# A nanobody against an IS21-like transposase domain

The surface this nanobody covers is made of a helical stretch, a short helical turn, the edge of a strand and neighboring loops, and it mixes nonpolar side chains with charged ones. It belongs to a Corynebacterium protein containing an IS21-like transposase C-terminal domain.

Target sequence: MFGVRPAVRLPRNYYVTVDTNQYSVDPTFIDRLVTVRSTLDEIAVTGPHGEPAAVHPRHWGQHKVITDPAHTQTARAMRRDLATASERFQPDTAVDIADLSIYDHIA

Starting nanobody: QVQLVESGGGLVQAGGSLRLSCAASGFTSSILKIHWYRQAPGKEREWVAAILSRGPYIHYADSVKGRFTISRDNAKNTVYLQMNSLKPEDTAVYYCNVVSLLPGGDTSDYWGQGTQVTVSA

The two are predicted to dock like this:
């Protein structure tokens, strides 16, 4: 497959399929429209305003799962943040004043 | 109340530089990603740069790579866009966008009011 497909909503598992192969996408795009572009060398995924969502070397095998470790790390951080947010809805656990502290790790 | 306030826009000659700021306040949910977008008159809004709230990932549109730098100052809760080697084509209203993670696992966008950048030939 080559070219651009119509935009699709990124599923919760955060993969897109090209020629039976699955390619991971930045999980912050879950439930957002993404556009997949395919060339000989590359699978590129963009958000609705052209934001990069994934870039992979193109795989020509079949039924492969191609995962960028950065996407897995992002998904793990999102799951952790959801667990923390659930604690904040229960006031007895009183102490998530630190949402902005996540900026401390930006280079 | 969540607020995003952009500042630092203005009029500059081609080849010049500006630094935009986006000051964030009032967030109680987890911030995932901060974007800069721009919109020129009569055009659709286009993405410029992104910085993840966690980890080292910074991304730029091809049209600005090597000229623009996104950064953060955690002490001021502010994201910056340093714009160098400005061209008339960079003329636009620049918007800050924050993507936050809601308790249900969905994301929500927050937008600033925008700051005008005008680059004269």

Every structure and outcome here comes from computation, and none from experiment. Residues are numbered sequentially along each chain, not by an antibody scheme. All substitutions are in the binder, and each mutant is built from and compared with the reference, the best design up to that point.

## CDR3 beside target Arg32

Ser108→Tyr replaces a CDR3 serine that only grazes target Arg32. The mutant's predicted interaction gains strength, and it becomes the reference. The binder shifts its pose, but the tyrosine still only grazes that arginine, so its contacts do not explain the gain.

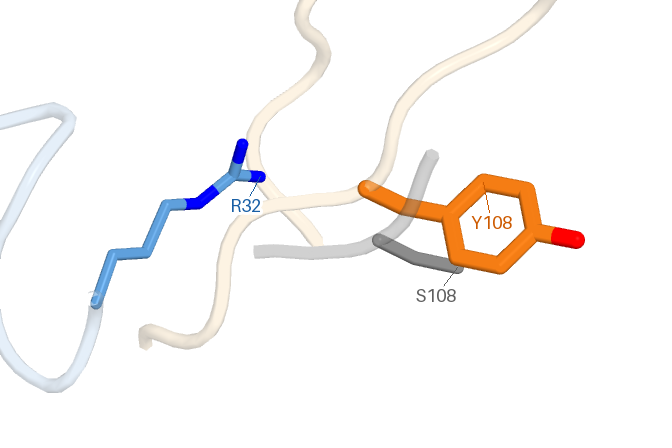
Ser108→Tyr beside target Arg32, with the old side chain in gray, the new one in orange and target residues in blue. Dashes in these pictures mark polar contacts in a single prediction; only those that persist from model to model count as bonds in the text.

Asp109→Gln changes the next residue, which forms a salt bridge with target Arg32. There is reason to expect much weaker binding, and the aspartate stays. The mutant has no reliable modelled pose. Glutamine can form hydrogen bonds but is neutral, which suggests that the negative charge matters here.

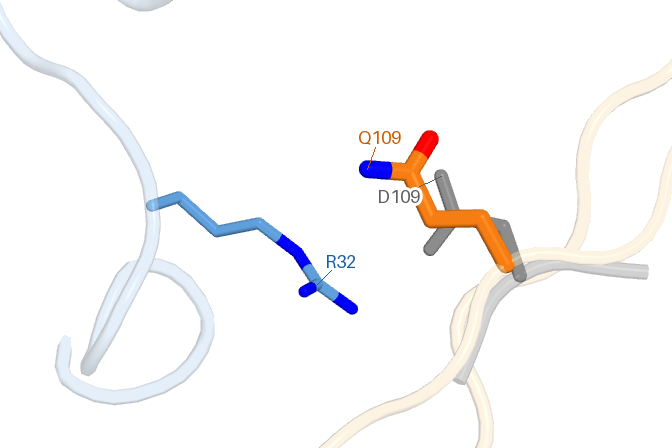
Asp109→Gln with target Arg32.

## CDR1 and CDR2 along the target helix

Ser29→Phe alters a CDR1 residue with no consistent target contact. It appears neutral for predicted binding and is not kept. The ring lies against target Ala85 and Phe89, the pose shifts, and binder Leu101 gains contact with target Asp81. Added contact evidently need not bring a net benefit.

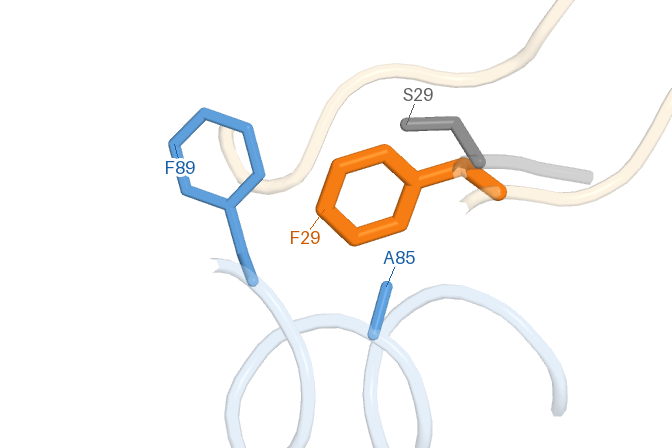
Ser29→Phe with target Ala85 and Phe89, the old binder superimposed on the new pose.

Leu32→Lys and Arg54→Ile are made together. Binder Leu32 rests on target Thr28 and Met78, while binder Arg54 pairs with target Asp81 and lies near the like-charged target Arg80. Predicted engagement is greatly reduced, and the reference stands. No dependable pose emerges. Putting a charge on a nonpolar contact could be responsible, as could removing the salt bridge.

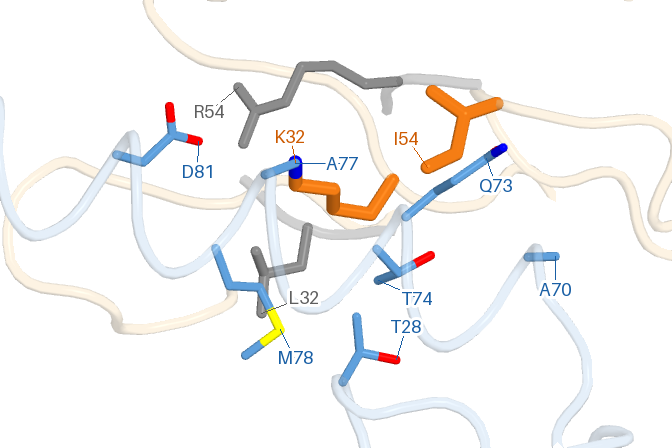
Leu32→Lys and Arg54→Ile, with target residues including Thr28, Met78 and Asp81.

Gly55→Ile adds a side chain at a CDR2 position that has no steady contact. The calculation suggests better binding, and this mutant becomes the reference. Isoleucine fits against target Ala70 and Gln73, and binder Arg54 now touches target Ala77. The branched hydrocarbon probably covers helix surface that glycine cannot reach.

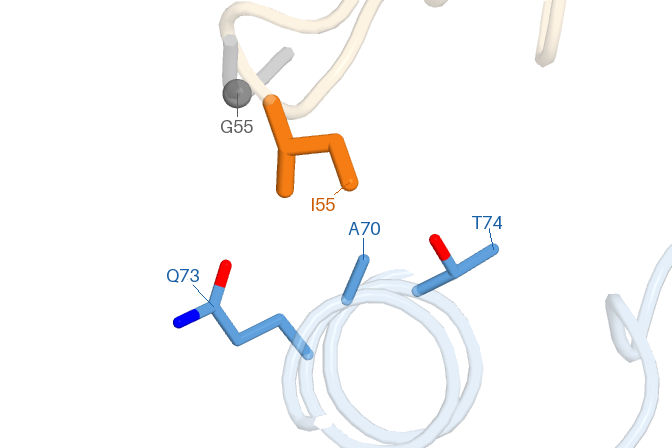
Gly55→Ile with target Ala70, Gln73 and Thr74.

## Around target Ala70, Met78 and Leu82

One mutant combines Ile55→Asn, Leu101→Val and Pro103→Leu. Binder Ile55 touches target Ala70 and Gln73, Leu101 lies on target Met78 and Leu82, and Pro103 brushes target Leu82. With these changes, the binder is predicted to bind far more loosely, so none is kept. Its placement is uncertain. One nonpolar contact residue turns polar, another is shortened and the loop loses a rigid proline, and any of these might contribute.

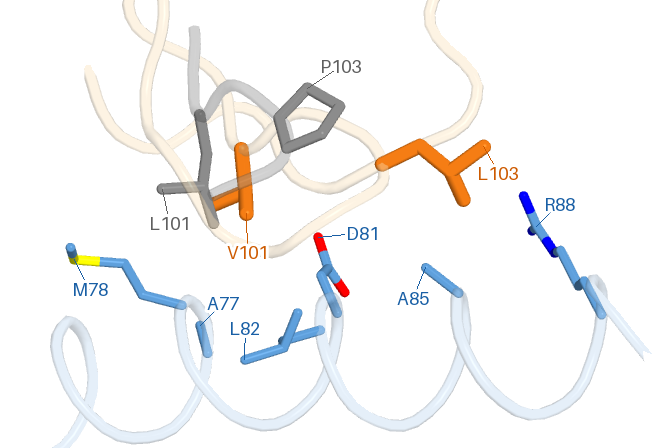
Leu101→Val and Pro103→Leu, with target residues including Met78, Asp81 and Leu82.

Tyr57→Met and Leu101→Phe replace residues that rest on target Ala70 and on target Met78 and Leu82, respectively. The modelled interaction loses much of its strength, and the pair is discarded. No trustworthy pose is found. Both substitutions keep largely nonpolar side chains, so shape may be the difficulty, at either position.

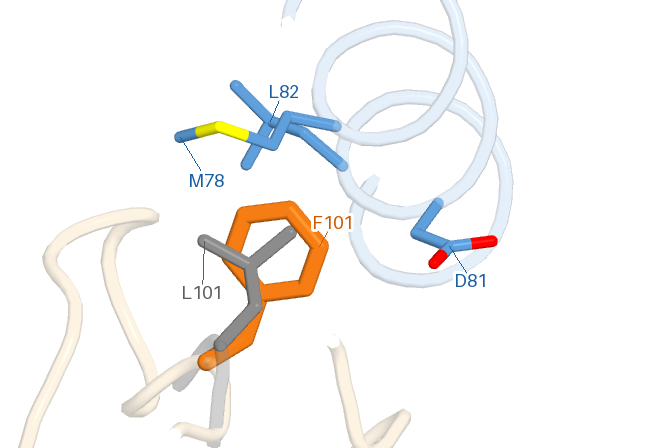
Leu101→Phe with target Met78, Asp81 and Leu82.

Leu101→Phe is also combined with Ile55→Thr and Asp109→Glu. The old residues contact target Met78 and Leu82, target Ala70 and Gln73, and target Arg32, in that order. Binding is expected to be much weaker, and the reference is unchanged. The complex cannot be modelled with confidence. Glutamate preserves the charge, so suspicion falls more naturally on the two altered packing residues, although neither is isolated.

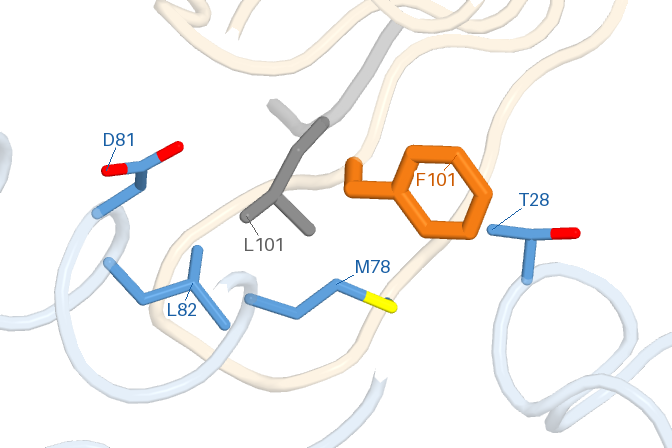
Leu101→Phe with target Thr28, Met78, Asp81 and Leu82.

Ser30→Gly, Leu102→Phe and Asp109→Leu form another mutant. Binder Ser30 lies against target Asp81 and hydrogen-bonds to it, Leu102 skims target Leu82, and Asp109 pairs with target Arg32. The set appears to compromise predicted binding severely and is dropped. The pose is unresolved. Losing the charge at 109 again is a plausible cause, though the serine's hydroxyl is gone too.

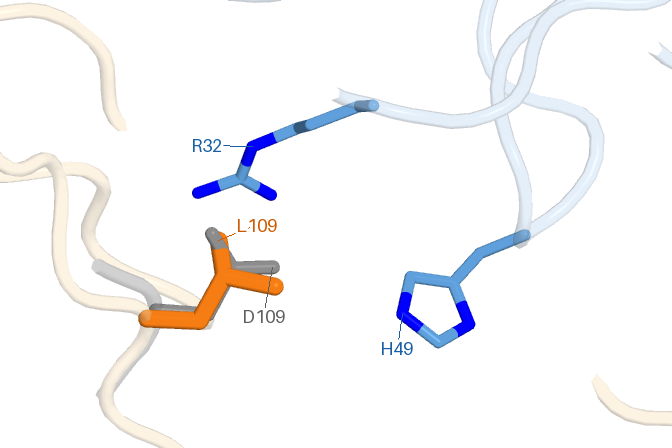
Asp109→Leu with target Arg32 and His49, the mutant superimposed on the earlier design's pose.

Leu32→Tyr and Ile55→Val change the binder residues covering target Thr28 and Met78 and target Ala70 and Gln73. Computed engagement falls far below that of the reference, which is retained. No clear pose results. Tyrosine may be too bulky for the first site, or valine too short for the second.

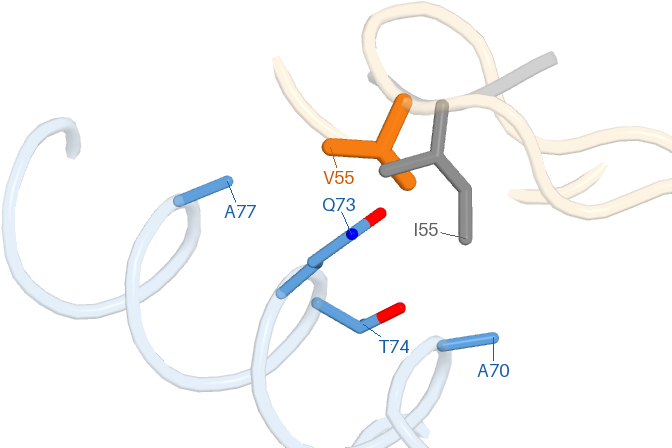
Ile55→Val with target Ala70, Gln73, Thr74 and Ala77.

Leu101→Ile, made alone, exchanges the leucine on target Met78 and Leu82 for its isomer. The prediction suggests far poorer binding, and leucine stays. Isoleucine touches target Met78 and Asp81 but no longer Leu82. The pose shifts, with binder Pro103 reaching target Phe89 and framework Trp111 leaving target His49. Since only the branching differs, this site probably selects for leucine's shape, a reading consistent with the valine and phenylalanine mutants.

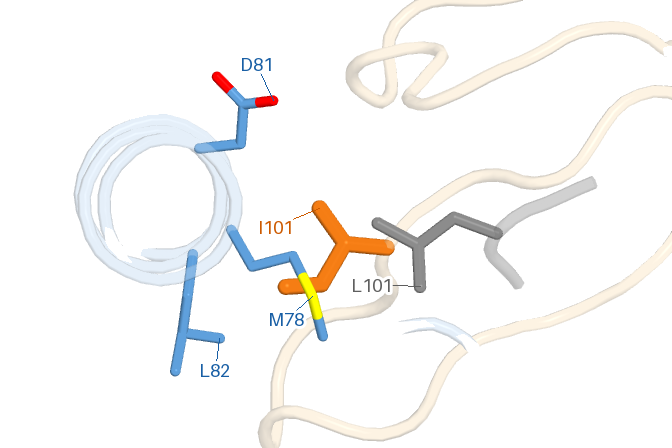
Leu101→Ile with target Met78, Asp81 and Leu82.

## Around target Thr28, Arg32 and Asp81

Lys33→Ala, Ile55→Gly and Ser100→Gly trim three side chains. Binder Lys33 forms a salt bridge with target Asp26 and both touches and hydrogen-bonds to target Thr28. Ile55 covers target Ala70 and Gln73, and Ser100 has no regular contact. The trimmed binder is predicted to bind far more loosely and is set aside. It has no reliable pose. Glycine at 55 undoes an earlier gain and two glycines may loosen the loops, so the loss cannot be pinned on the lysine.

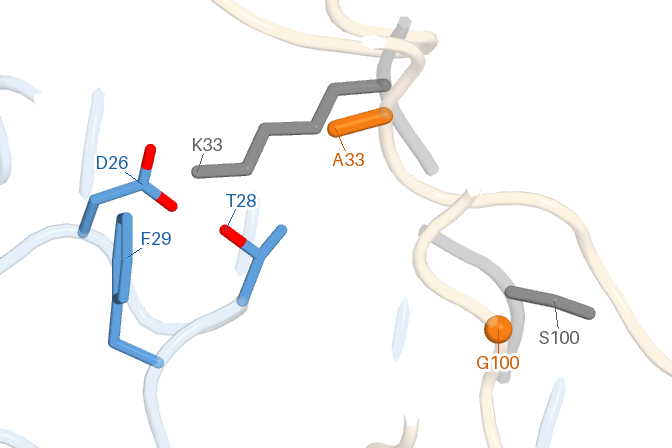
Lys33→Ala and Ser100→Gly with target Asp26, Thr28 and Phe29.

Thr107→Trp enlarges a CDR3 residue that touches target Thr28 and hydrogen-bonds to its backbone and to target Arg32. The predicted interaction loses a great deal of strength, and threonine remains. No credible pose is obtained. The indole is probably too large for the space a threonine occupies.

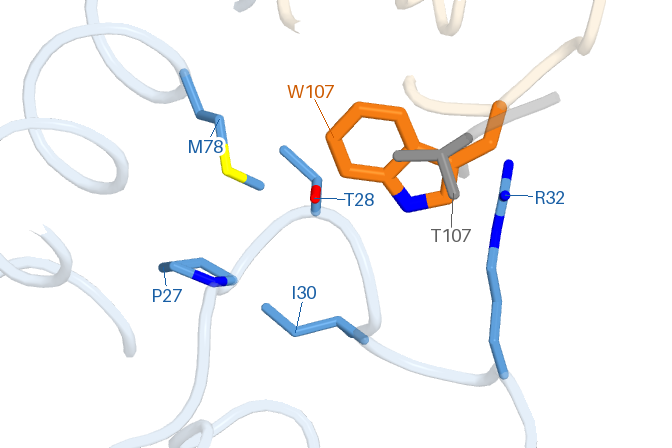
Thr107→Trp with target Pro27, Thr28, Ile30, Arg32 and Met78.

Gly104→Tyr changes a CDR3 residue in marginal contact with target Leu82. Binding is expected to be neither stronger nor weaker, and glycine is retained. Tyrosine makes the same marginal contact, suggesting that this position lies at the rim of the interface.

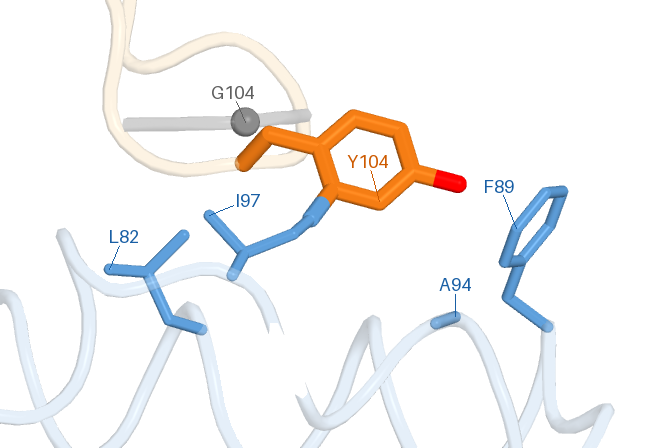
Gly104→Tyr with target Leu82, Phe89, Ala94 and Ile97.

Arg54→Lys replaces the residue that lies on target Ala77 and pairs with target Asp81. It appears neutral in the prediction, and the reference keeps arginine. Lysine reproduces both contacts, so a long, positively charged side chain seems sufficient.

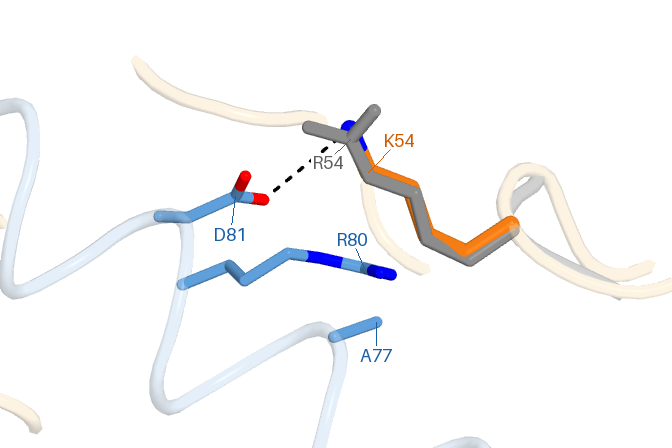
Arg54→Lys with target Ala77, Arg80 and Asp81.

Thr107→Ile and Asp109→Glu together replace the threonine that hydrogen-bonds to target Thr28 and Arg32 and the aspartate paired with that arginine. Predicted engagement improves, and the mutant becomes the reference. Ile107 rests on target Thr28 without the hydrogen bonds. Glu109 keeps the salt bridge, lies along target Arg32 and adds a hydrogen bond to target His49, although it approaches the like-charged target Glu51. Binder Asp106 is no longer close to target Asp31. Longer reach, nonpolar packing and reduced repulsion could each help, and the credit belongs to the pair.

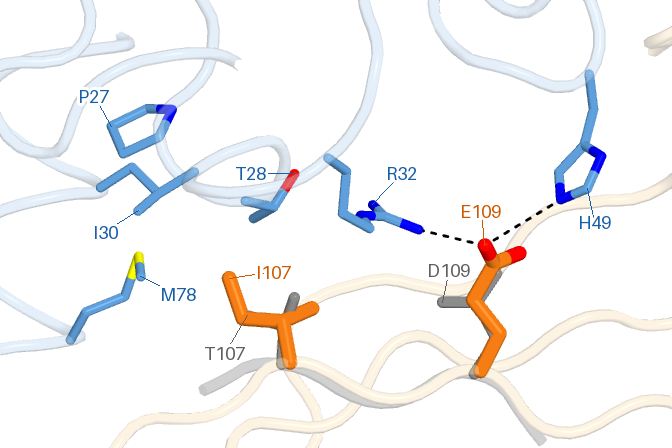
Thr107→Ile and Asp109→Glu, with target residues including Thr28, Arg32 and His49.

Ser29→Phe, Lys33→Ala and Arg54→Lys now appear together. Binder Ser29 has no steady contact, Lys33 engages target Asp26 and Thr28, and Arg54 engages target Ala77 and Asp81. The calculation suggests better binding, and all three are carried forward. Phe29 lies across target Asp81, Leu82 and Ala85, and Lys54 keeps the arginine's contacts. Ala33 makes no lasting contact, while binder Glu109 gains packing against target His49. The salt bridge to target Asp26 is thus dispensable here. Phe29 and Lys54 were each neutral in earlier references, so the gain may come from Ala33, the combination or the changed background.

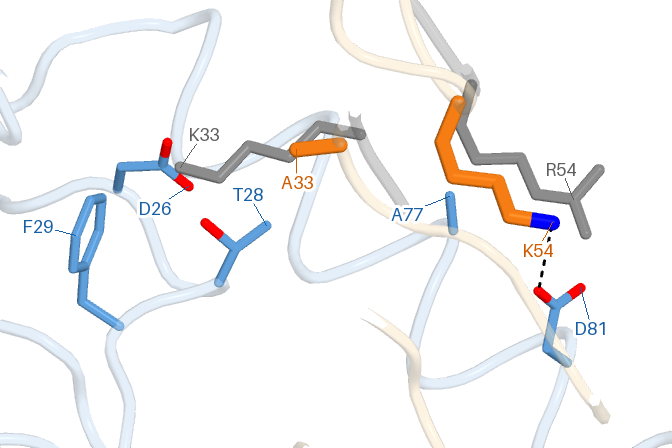
Arg54→Lys and Lys33→Ala with target Asp26, Thr28, Phe29, Ala77 and Asp81.

Ser30→Ile, Leu101→Phe and Ile107→Pro replace residues that respectively hydrogen-bond to target Asp81, cover target Met78 and Leu82, and rest on target Thr28. The resulting binder is predicted to bind far more loosely, and the reference stands. In a shifted pose, binder Ile30 touches target Asp81 and Leu82, Phe101 retains only target Met78, and Pro107 meets target Asp31 and Arg32. Binder Lys54 and Ile55 add packing on target Asp81 and Thr74, but binder Phe29 loses all three of its contacts. These additions probably fail to replace the lost packing and hydrogen bond, though no single substitution can be blamed.

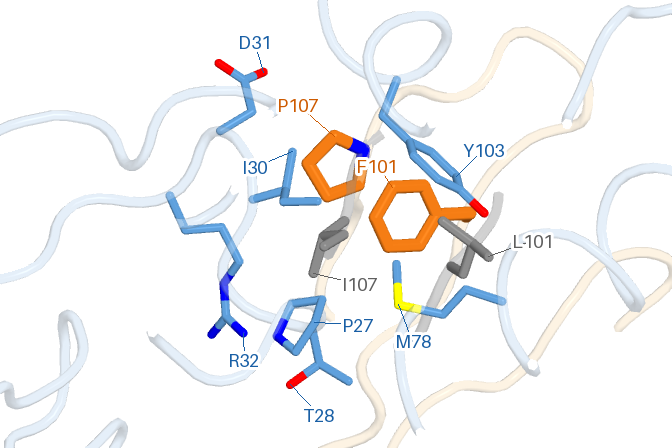
Ile107→Pro and Leu101→Phe, with target residues including Thr28, Asp31, Arg32 and Met78.

## The interface as a whole

The best design carries Ser29→Phe, Lys33→Ala, Arg54→Lys, Gly55→Ile, Thr107→Ile, Ser108→Tyr and Asp109→Glu. It is predicted to bind far better than the starting nanobody, with a confidently modelled interface.

Final nanobody: QVQLVESGGGLVQAGGSLRLSCAASGFTFSILAIHWYRQAPGKEREWVAAILSKIPYIHYADSVKGRFTISRDNAKNTVYLQMNSLKPEDTAVYYCNVVSLLPGGDIYEYWGQGTQVTVSA

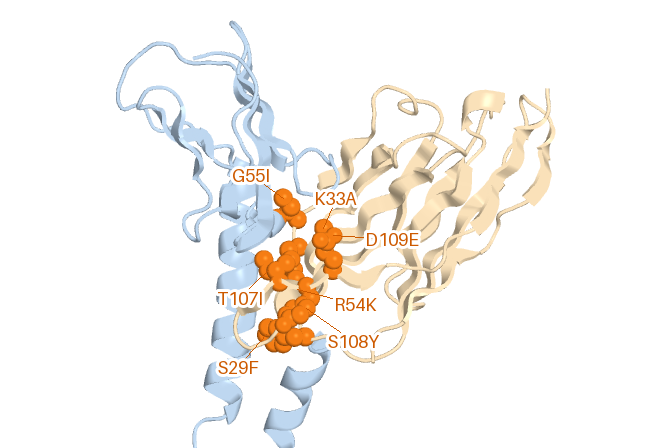
The final complex, with the target in pale blue, the binder in pale orange and side chains that differ from the start as orange spheres.

The predictions favor closely fitted nonpolar side chains along the target helix: leucine at binder position 101 on target Met78 and Leu82, and isoleucine at 55 on target Ala70 and Gln73. Binder Leu32 and Ile107 cover target Thr28, and Phe29 extends the packing to target Ala85, although these three are less well isolated by the mutants.

Among polar contacts, the predictions favor an acid at binder position 109 for target Arg32. Target Asp81 is met by arginine or lysine at 54 and a serine hydroxyl at 30. Binder His35, Tyr37, Arg45, Trp47, His59 and Trp111 hold the target loop containing His49, Glu51 and Pro52, but their preferences are untested.

The clearest things to avoid are neutralizing position 109, reshaping Leu101 and placing a side chain as bulky as tryptophan at 107. Replacing Leu32, Ser30 or Ile55 also calls for caution, though that evidence comes only from combined substitutions.